Fitting a nanobody to a MerR-type helix-turn-helix protein

How can one binder cover exposed hydrocarbon and also accommodate nearby carboxylates, which are costly to strip of water? That is the problem posed by this largely helical site on an HTH merR-type domain-containing protein from Lactobacillaceae.

The target sequence is: MAYSIGQVAEKTGLSSYTLRYYDKEGLMPFVHRGNGGRREFTENDMDFVDLISCLKETGMSLKEIRDFVKYVNGRQYYFGRTISYV

The starting nanobody is: QVKLEESGGGLVQAGGSLRLSCAASGRLEDYMGMGWFRQTPGKERELVAAIVLVVDITHYADSVKGRFTISRDNAKSTVYLQMNSLKPEDTAVYYCAARRKLNTRRYWGPGTQVTVSS

Structure prediction before any mutation:
């Protein structure tokens, strides 16, 4: 199921302004664009955005968050869980 | 509703150690992050240590790196702050803070006093 940026804002509690700021700053490179060029968020993308907001709250710099996102974007990843085989 | 309760504060000599506990309502799996802030009179609360529970990423203020360690015990629904090599400058009220998954609201405990005498 795909969510619009407005739906992600509603479900995460983040403002659309904050989400667009994250996008502008390169914090959401994993989000695909669908028909018409609109961002399409999966459920996993929404949980990942939620995680990014938490990292920002803890005082992580934008550079550190980008590095984290780049690392996990190139690897198999499950939110908050390490599969016993990973 | 989130309920947070700190314990373990008190008076300690410089160079000593304390361990703070923050018991959280529900299960730690329901939280995205937890952390510790501290405040002295006339100043804003400052972040001391945080853990992003989903990924076990920790973050520390520069002033406490190497001396303080944040950890968790899922079975007890508790987050800890181990404070070693305490200095008088560490004297403050320490607050536990938490944030739920898919919710930006930050919840606070009532705070616990830590006093480090020289």

Every structure and binding outcome here is computed rather than measured. Numbering runs sequentially along each chain and follows no antibody scheme. Each step mutates the reference, the best design so far, and is compared with it.

At the start, the binder's CDR1 and CDR2 lie against target Asp50, Leu51, Cys54, Leu55, Thr58 and Phe68. Its CDR3 meets target Asp50, Ser53 and the stretch from Thr12 to Leu14.

What is modeled first is Met32Gly in CDR1 with Arg106His in CDR3, and the pair appears to impair binding. Methionine rests against target Asp50, Leu51 and Cys54, whereas glycine only grazes Cys54. Histidine gains packing and a hydrogen bond with target Glu57, which arginine hardly reaches. The lost methionine packing may outweigh that gain, but this step cannot separate the mutations. Neither is kept.

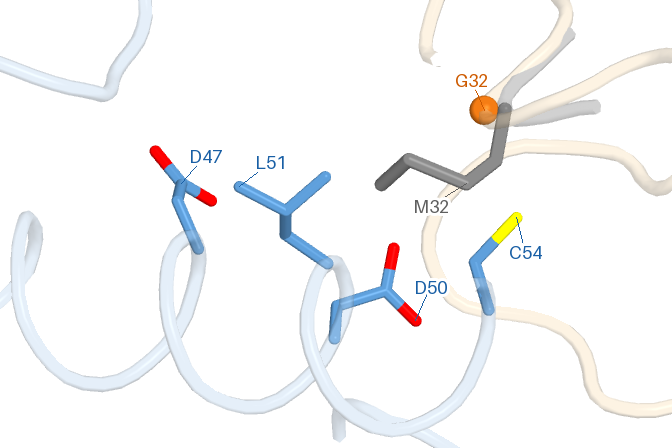
Met32Gly is shown near target Asp50, Leu51 and Cys54, with the old side chain gray, the new one orange and target residues blue. Here and below, any dashes link polar atoms that lie close in one sampled model; the discussion ignores those that don't recur across predictions.

The binder is altered by Leu102Tyr in CDR3, and its predicted grip stays about as it was. Leucine contacts target Thr12 and Asp50, with a backbone hydrogen bond to the latter. Tyrosine keeps these, reaches target Lys11 and Met46, and hydrogen bonds to Asp47. The broader contact brings no evident benefit, so leucine stays.

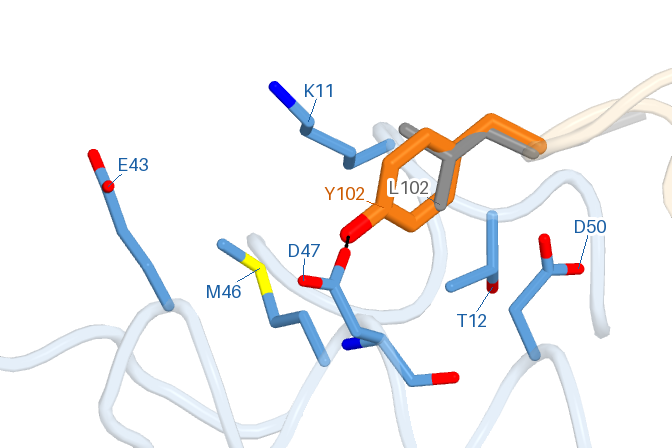
Leu102Tyr is shown with target Lys11, Thr12, Met46, Asp47 and Asp50.

The Thr104Leu variant is expected to be about as able to bind as the reference. Either side chain at this CDR3 position lies against the target loop at Gly13 and Leu14, so the extra hydrocarbon finds no new partner. Threonine is retained.

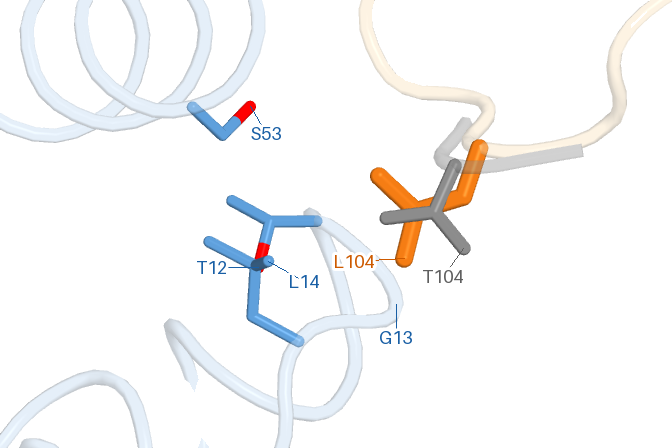
Thr104Leu is shown beside target Gly13 and Leu14.

Modeled next is Arg99Ser in CDR3, which appears to weaken binding. Arginine forms a salt bridge with target Asp50 and hydrogen bonds to its backbone and to target Ser53. Serine, short and neutral, loses these and merely brushes target Glu57. A new backbone hydrogen bond between binder Thr104 and target Thr12 apparently cannot compensate, and arginine stays.

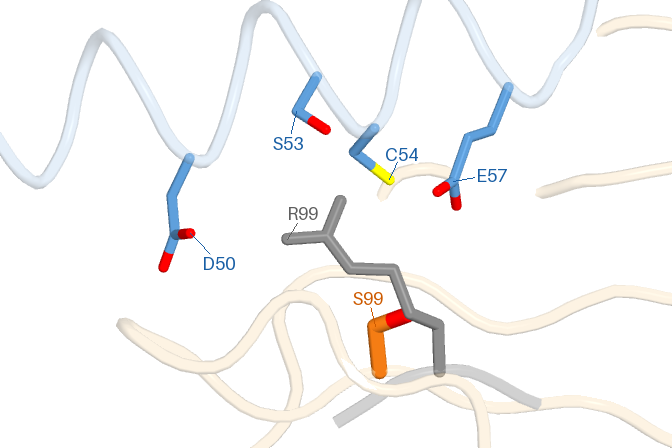
Arg99Ser is shown with target Asp50, Ser53 and Glu57.

The binder receives Leu102Pro and Thr104Arg together, and its predicted grip is greatly loosened. No reliable bound arrangement emerges to compare with the old contacts at target Thr12, Gly13, Leu14 and Asp50. Proline lacks an amide hydrogen and restricts the backbone, so it could disrupt the backbone hydrogen bond to Asp50, though the arginine may also contribute. Both are dropped.

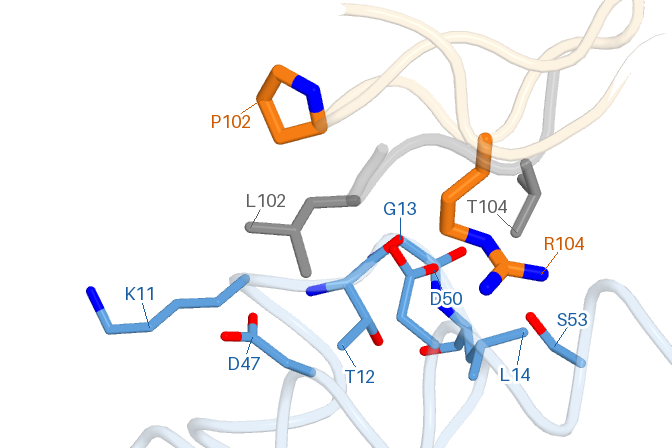
Leu102Pro and Thr104Arg are laid onto the earlier design's pose, near target Thr12, Gly13, Leu14 and Asp50.

The Arg99Asn variant is predicted to be less able to bind. Like serine, asparagine gives up the bonds to target Asp50 and Ser53 and only skims Glu57. An amide can donate hydrogen bonds, but this one presumably lacks the reach or charge needed. The reference is unchanged.

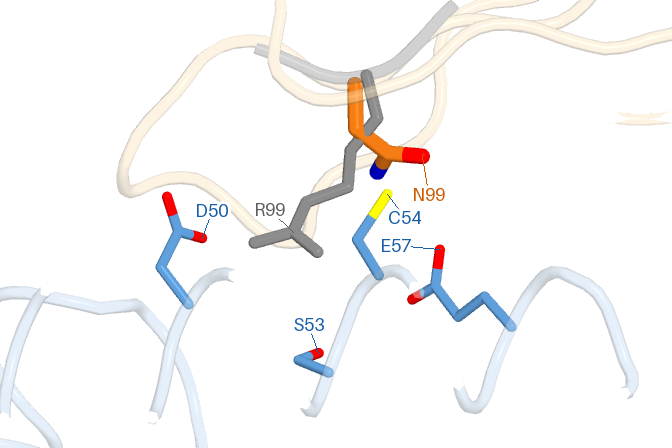
Arg99Asn is shown near target Asp50, Ser53 and Glu57.

What is modeled in this step is Ala50Met in CDR2, and it appears to leave binding essentially unaffected. Both residues touch target Thr58. There seems to be room for a longer side chain but no reward for it, so alanine remains.

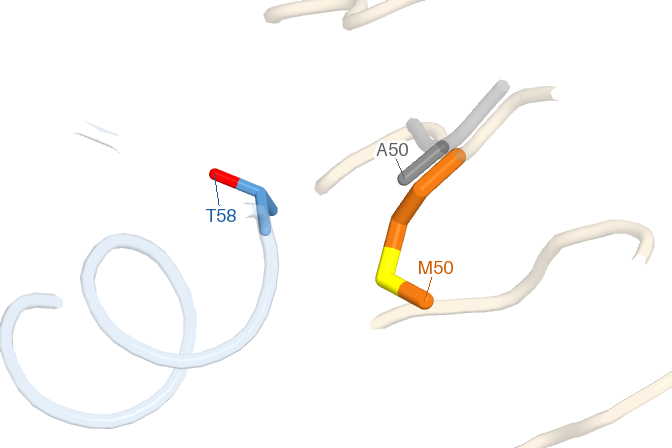
Ala50Met is shown beside target Thr58.

The binder is changed by Ile57Asp in CDR2, and its computed hold becomes far weaker. Isoleucine nestles against target Leu55 and Phe68, while the aspartate variant cannot be placed on the target with confidence. A likely reason is that a carboxylate here would have to shed water with only hydrocarbon for a partner. Isoleucine stays.

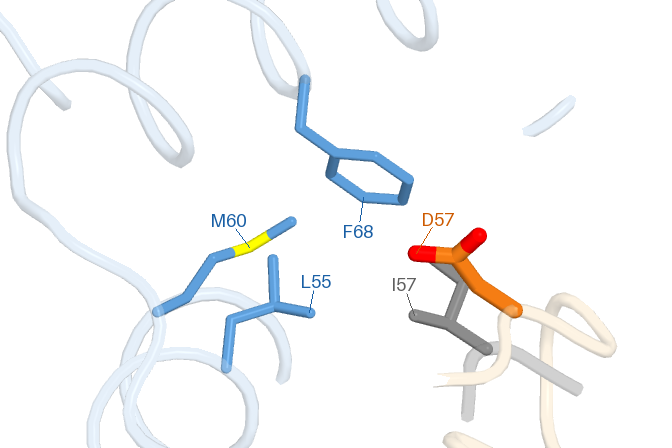
Ile57Asp is shown with target Leu55, Met60 and Phe68.

The Arg99Tyr variant is expected to bind less well. Its placement is too uncertain to show what replaces arginine's bonds to target Asp50 and Ser53. Tyrosine is large but neutral, which suggests that bulk cannot stand in for a flexible, positively charged side chain. Arginine is again retained.

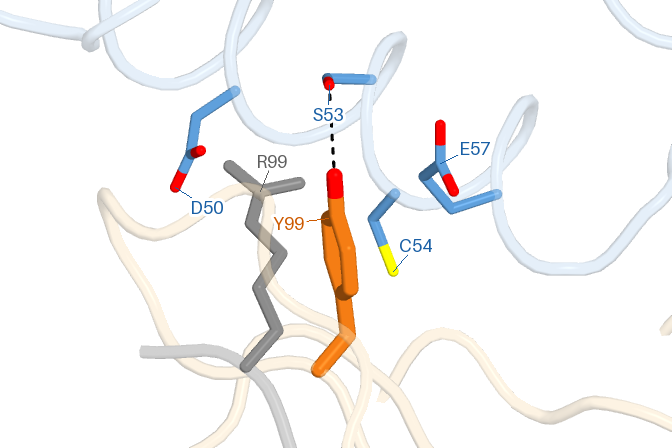
Arg99Tyr is shown alongside target Asp50, Ser53 and Glu57.

Met32Ser is modeled on its own and appears to impair binding. Serine keeps contact with target Cys54 but loses Asp50 and Leu51, although binder Arg99 gains packing against target Ser53. Binder position 32 probably needs enough length to span this stretch of helix, and serine is not adopted.

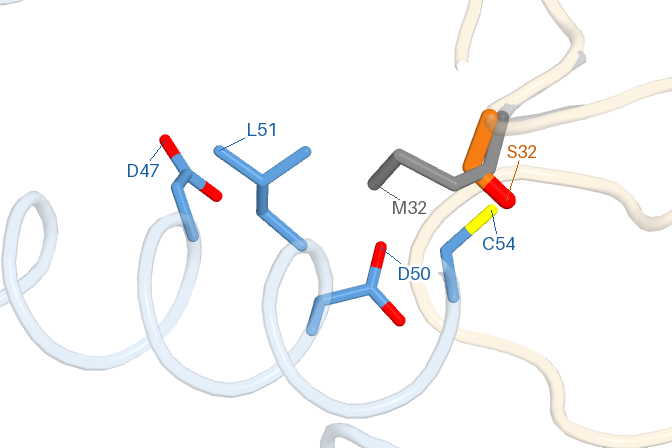
Met32Ser is shown with target Asp50, Leu51 and Cys54.

The binder is altered by Ala50Asn and Val55Thr in CDR2, and its predicted grip loosens. Before and after, binder position 50 touches target Thr58 and position 55 touches target Leu51, so the contacts do not explain the loss. Partly burying new polar groups may be costly at either position. Neither mutation is kept.

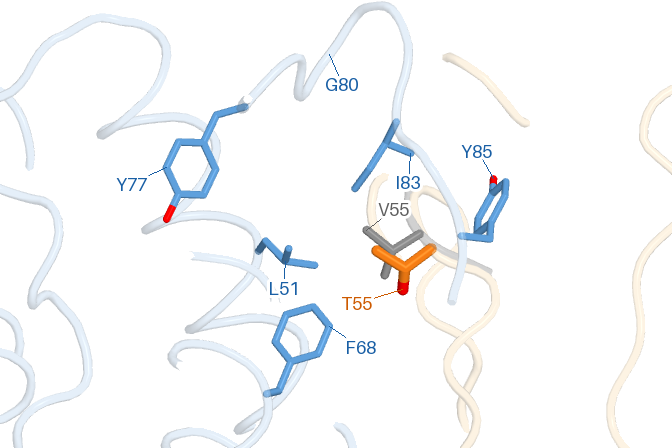
Val55Thr is shown near target Leu51, Phe68 and Ile83.

The His59Asn variant, also in CDR2, is predicted to be better able to bind. Histidine leans on target Thr58, whereas asparagine hydrogen bonds to that residue's backbone. An amide may suit this helix end, where backbone groups tend to be exposed, better than a ring does. This variant becomes the reference.

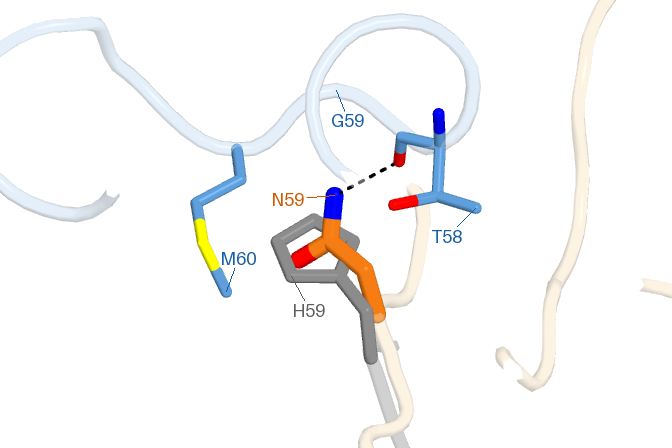
His59Asn is shown with target Thr58, Gly59 and Met60.

What is modeled now is Met32Gln with Leu102Arg, and the pair appears to enhance binding. Glutamine preserves methionine's packing against target Leu51 and Cys54 and makes a hydrogen bond to Asp50. Arginine keeps leucine's backbone hydrogen bond to target Asp50, lies along Met46, and forms salt bridges with Glu43 and Asp47. Binder Ile57 also picks up target Tyr85. Charge pairing is a plausible cause, though this step alone cannot assign credit. Both mutations join the reference.

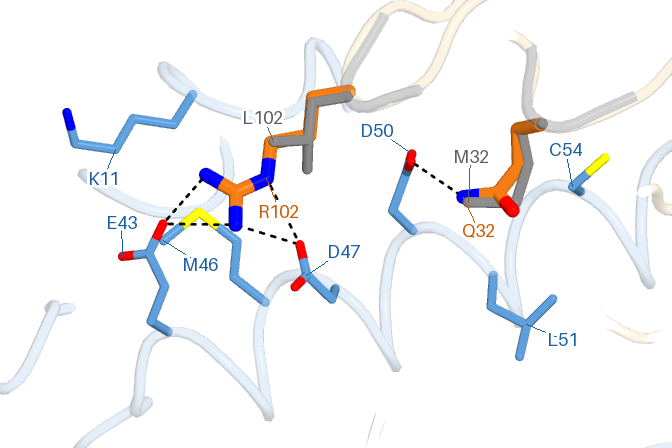
Met32Gln and Leu102Arg are shown with target Glu43, Met46, Asp47, Asp50, Leu51 and Cys54.

The binder takes the reversion Gln32Met, and its computed grip is much as before. The hydrogen bond to target Asp50 gives way to packing, while contact with Leu51 and Cys54 persists. Since either long side chain serves, the preceding gain most likely comes from Leu102Arg. The reference keeps glutamine.

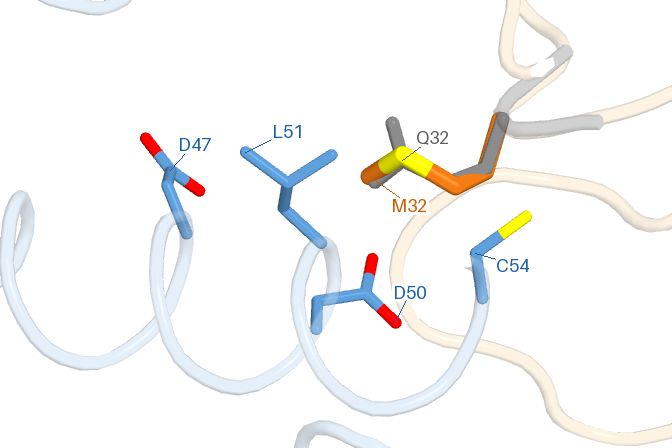
Gln32Met is shown near target Asp50, Leu51 and Cys54.

The variant carrying Lys101Asn and Asn103Leu in CDR3 is expected to be far less able to bind. In the reference, the lysine only grazes target Asp50, and the asparagine only brushes target Thr12 and Asp50, yet the variant has no dependable bound structure. Such light contacts do not explain so large a loss. Loop shape or lost positive charge may matter, and both mutations are discarded.

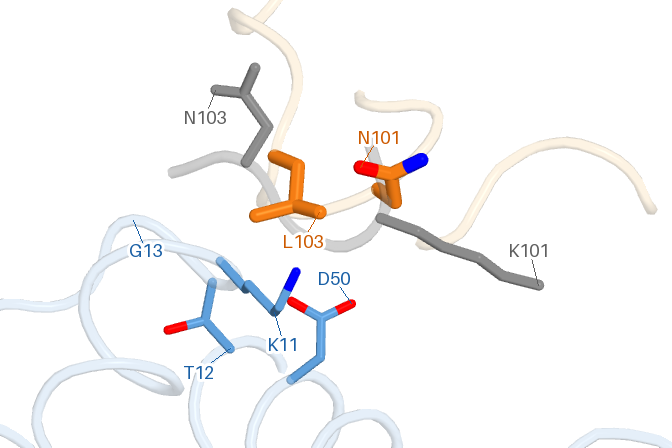
Lys101Asn and Asn103Leu are shown with target Lys11, Thr12, Gly13 and Asp50.

Modeled alone, Arg106Thr appears to weaken binding. Arginine makes only glancing contact with target Glu57, and threonine has no consistent partner. Opposite charges attract without close packing, which could account for the loss and may also apply to the earlier histidine here. Arginine remains.

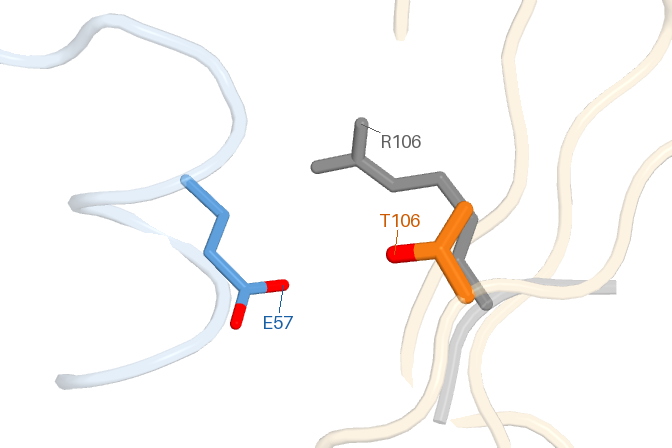
Arg106Thr is shown beside target Glu57.

The binder is altered by Asn59Gln, and its predicted grip tightens. Asparagine's hydrogen bond to the backbone of target Thr58 is replaced by packing against that residue, so the bond is evidently dispensable. Histidine packs there too, and contacts alone do not explain the order. Perhaps a flexible amide suits this spot and the longer one fits better. Glutamine is carried forward.

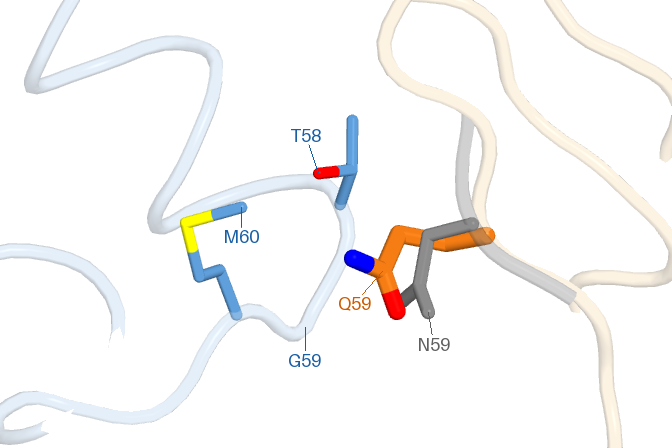
Asn59Gln is shown with target Thr58, Gly59 and Met60.

The best design overall therefore carries Met32Gln, His59Gln and Leu102Arg. It is predicted to bind far better than the starting nanobody, and its interface is modeled with confidence.

Its sequence is: QVKLEESGGGLVQAGGSLRLSCAASGRLEDYQGMGWFRQTPGKERELVAAIVLVVDITQYADSVKGRFTISRDNAKSTVYLQMNSLKPEDTAVYYCAARRKRNTRRYWGPGTQVTVSS

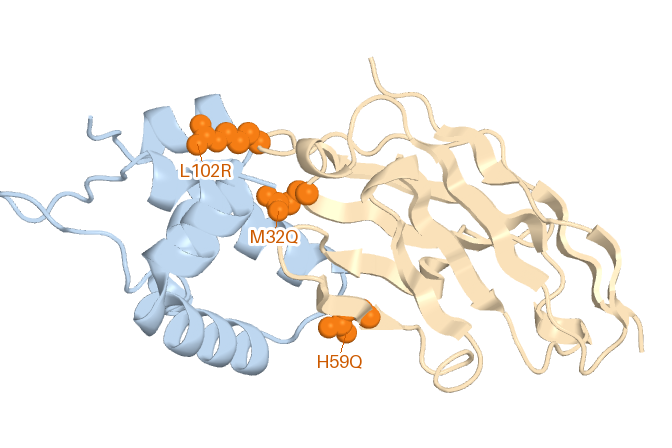
The whole final complex is shown with the target pale blue, the binder pale orange and side chains that differ from the start as orange spheres.

For this target, the predictions favor positive charge in CDR3 facing the acidic helix. In the final model, binder Arg99 pairs with target Asp50 and Glu57 and hydrogen bonds to Ser53, while binder Arg102 pairs with target Glu43 and Asp47. Alongside, the nonpolar binder residues Val52, Val54, Val55 and Ile57 cover the target patch around Leu51, Leu55 and Phe68, though only Ile57 is tested alone. Binder position 32 favors a long side chain, methionine or glutamine, over target Leu51 and Cys54. At binder position 59, facing target Thr58, glutamine is the best of those tried.

The predictions argue against replacing binder Arg99, shortening position 32, placing a carboxylate at 57 or trading Arg106 for threonine. Paired mutations also suggest caution about making binder positions 50 and 55 more polar, combining proline at 102 with arginine at 104, or replacing Lys101 and Asn103 together. Added bulk alone at binder position 50, 102 or 104 brings no predicted gain.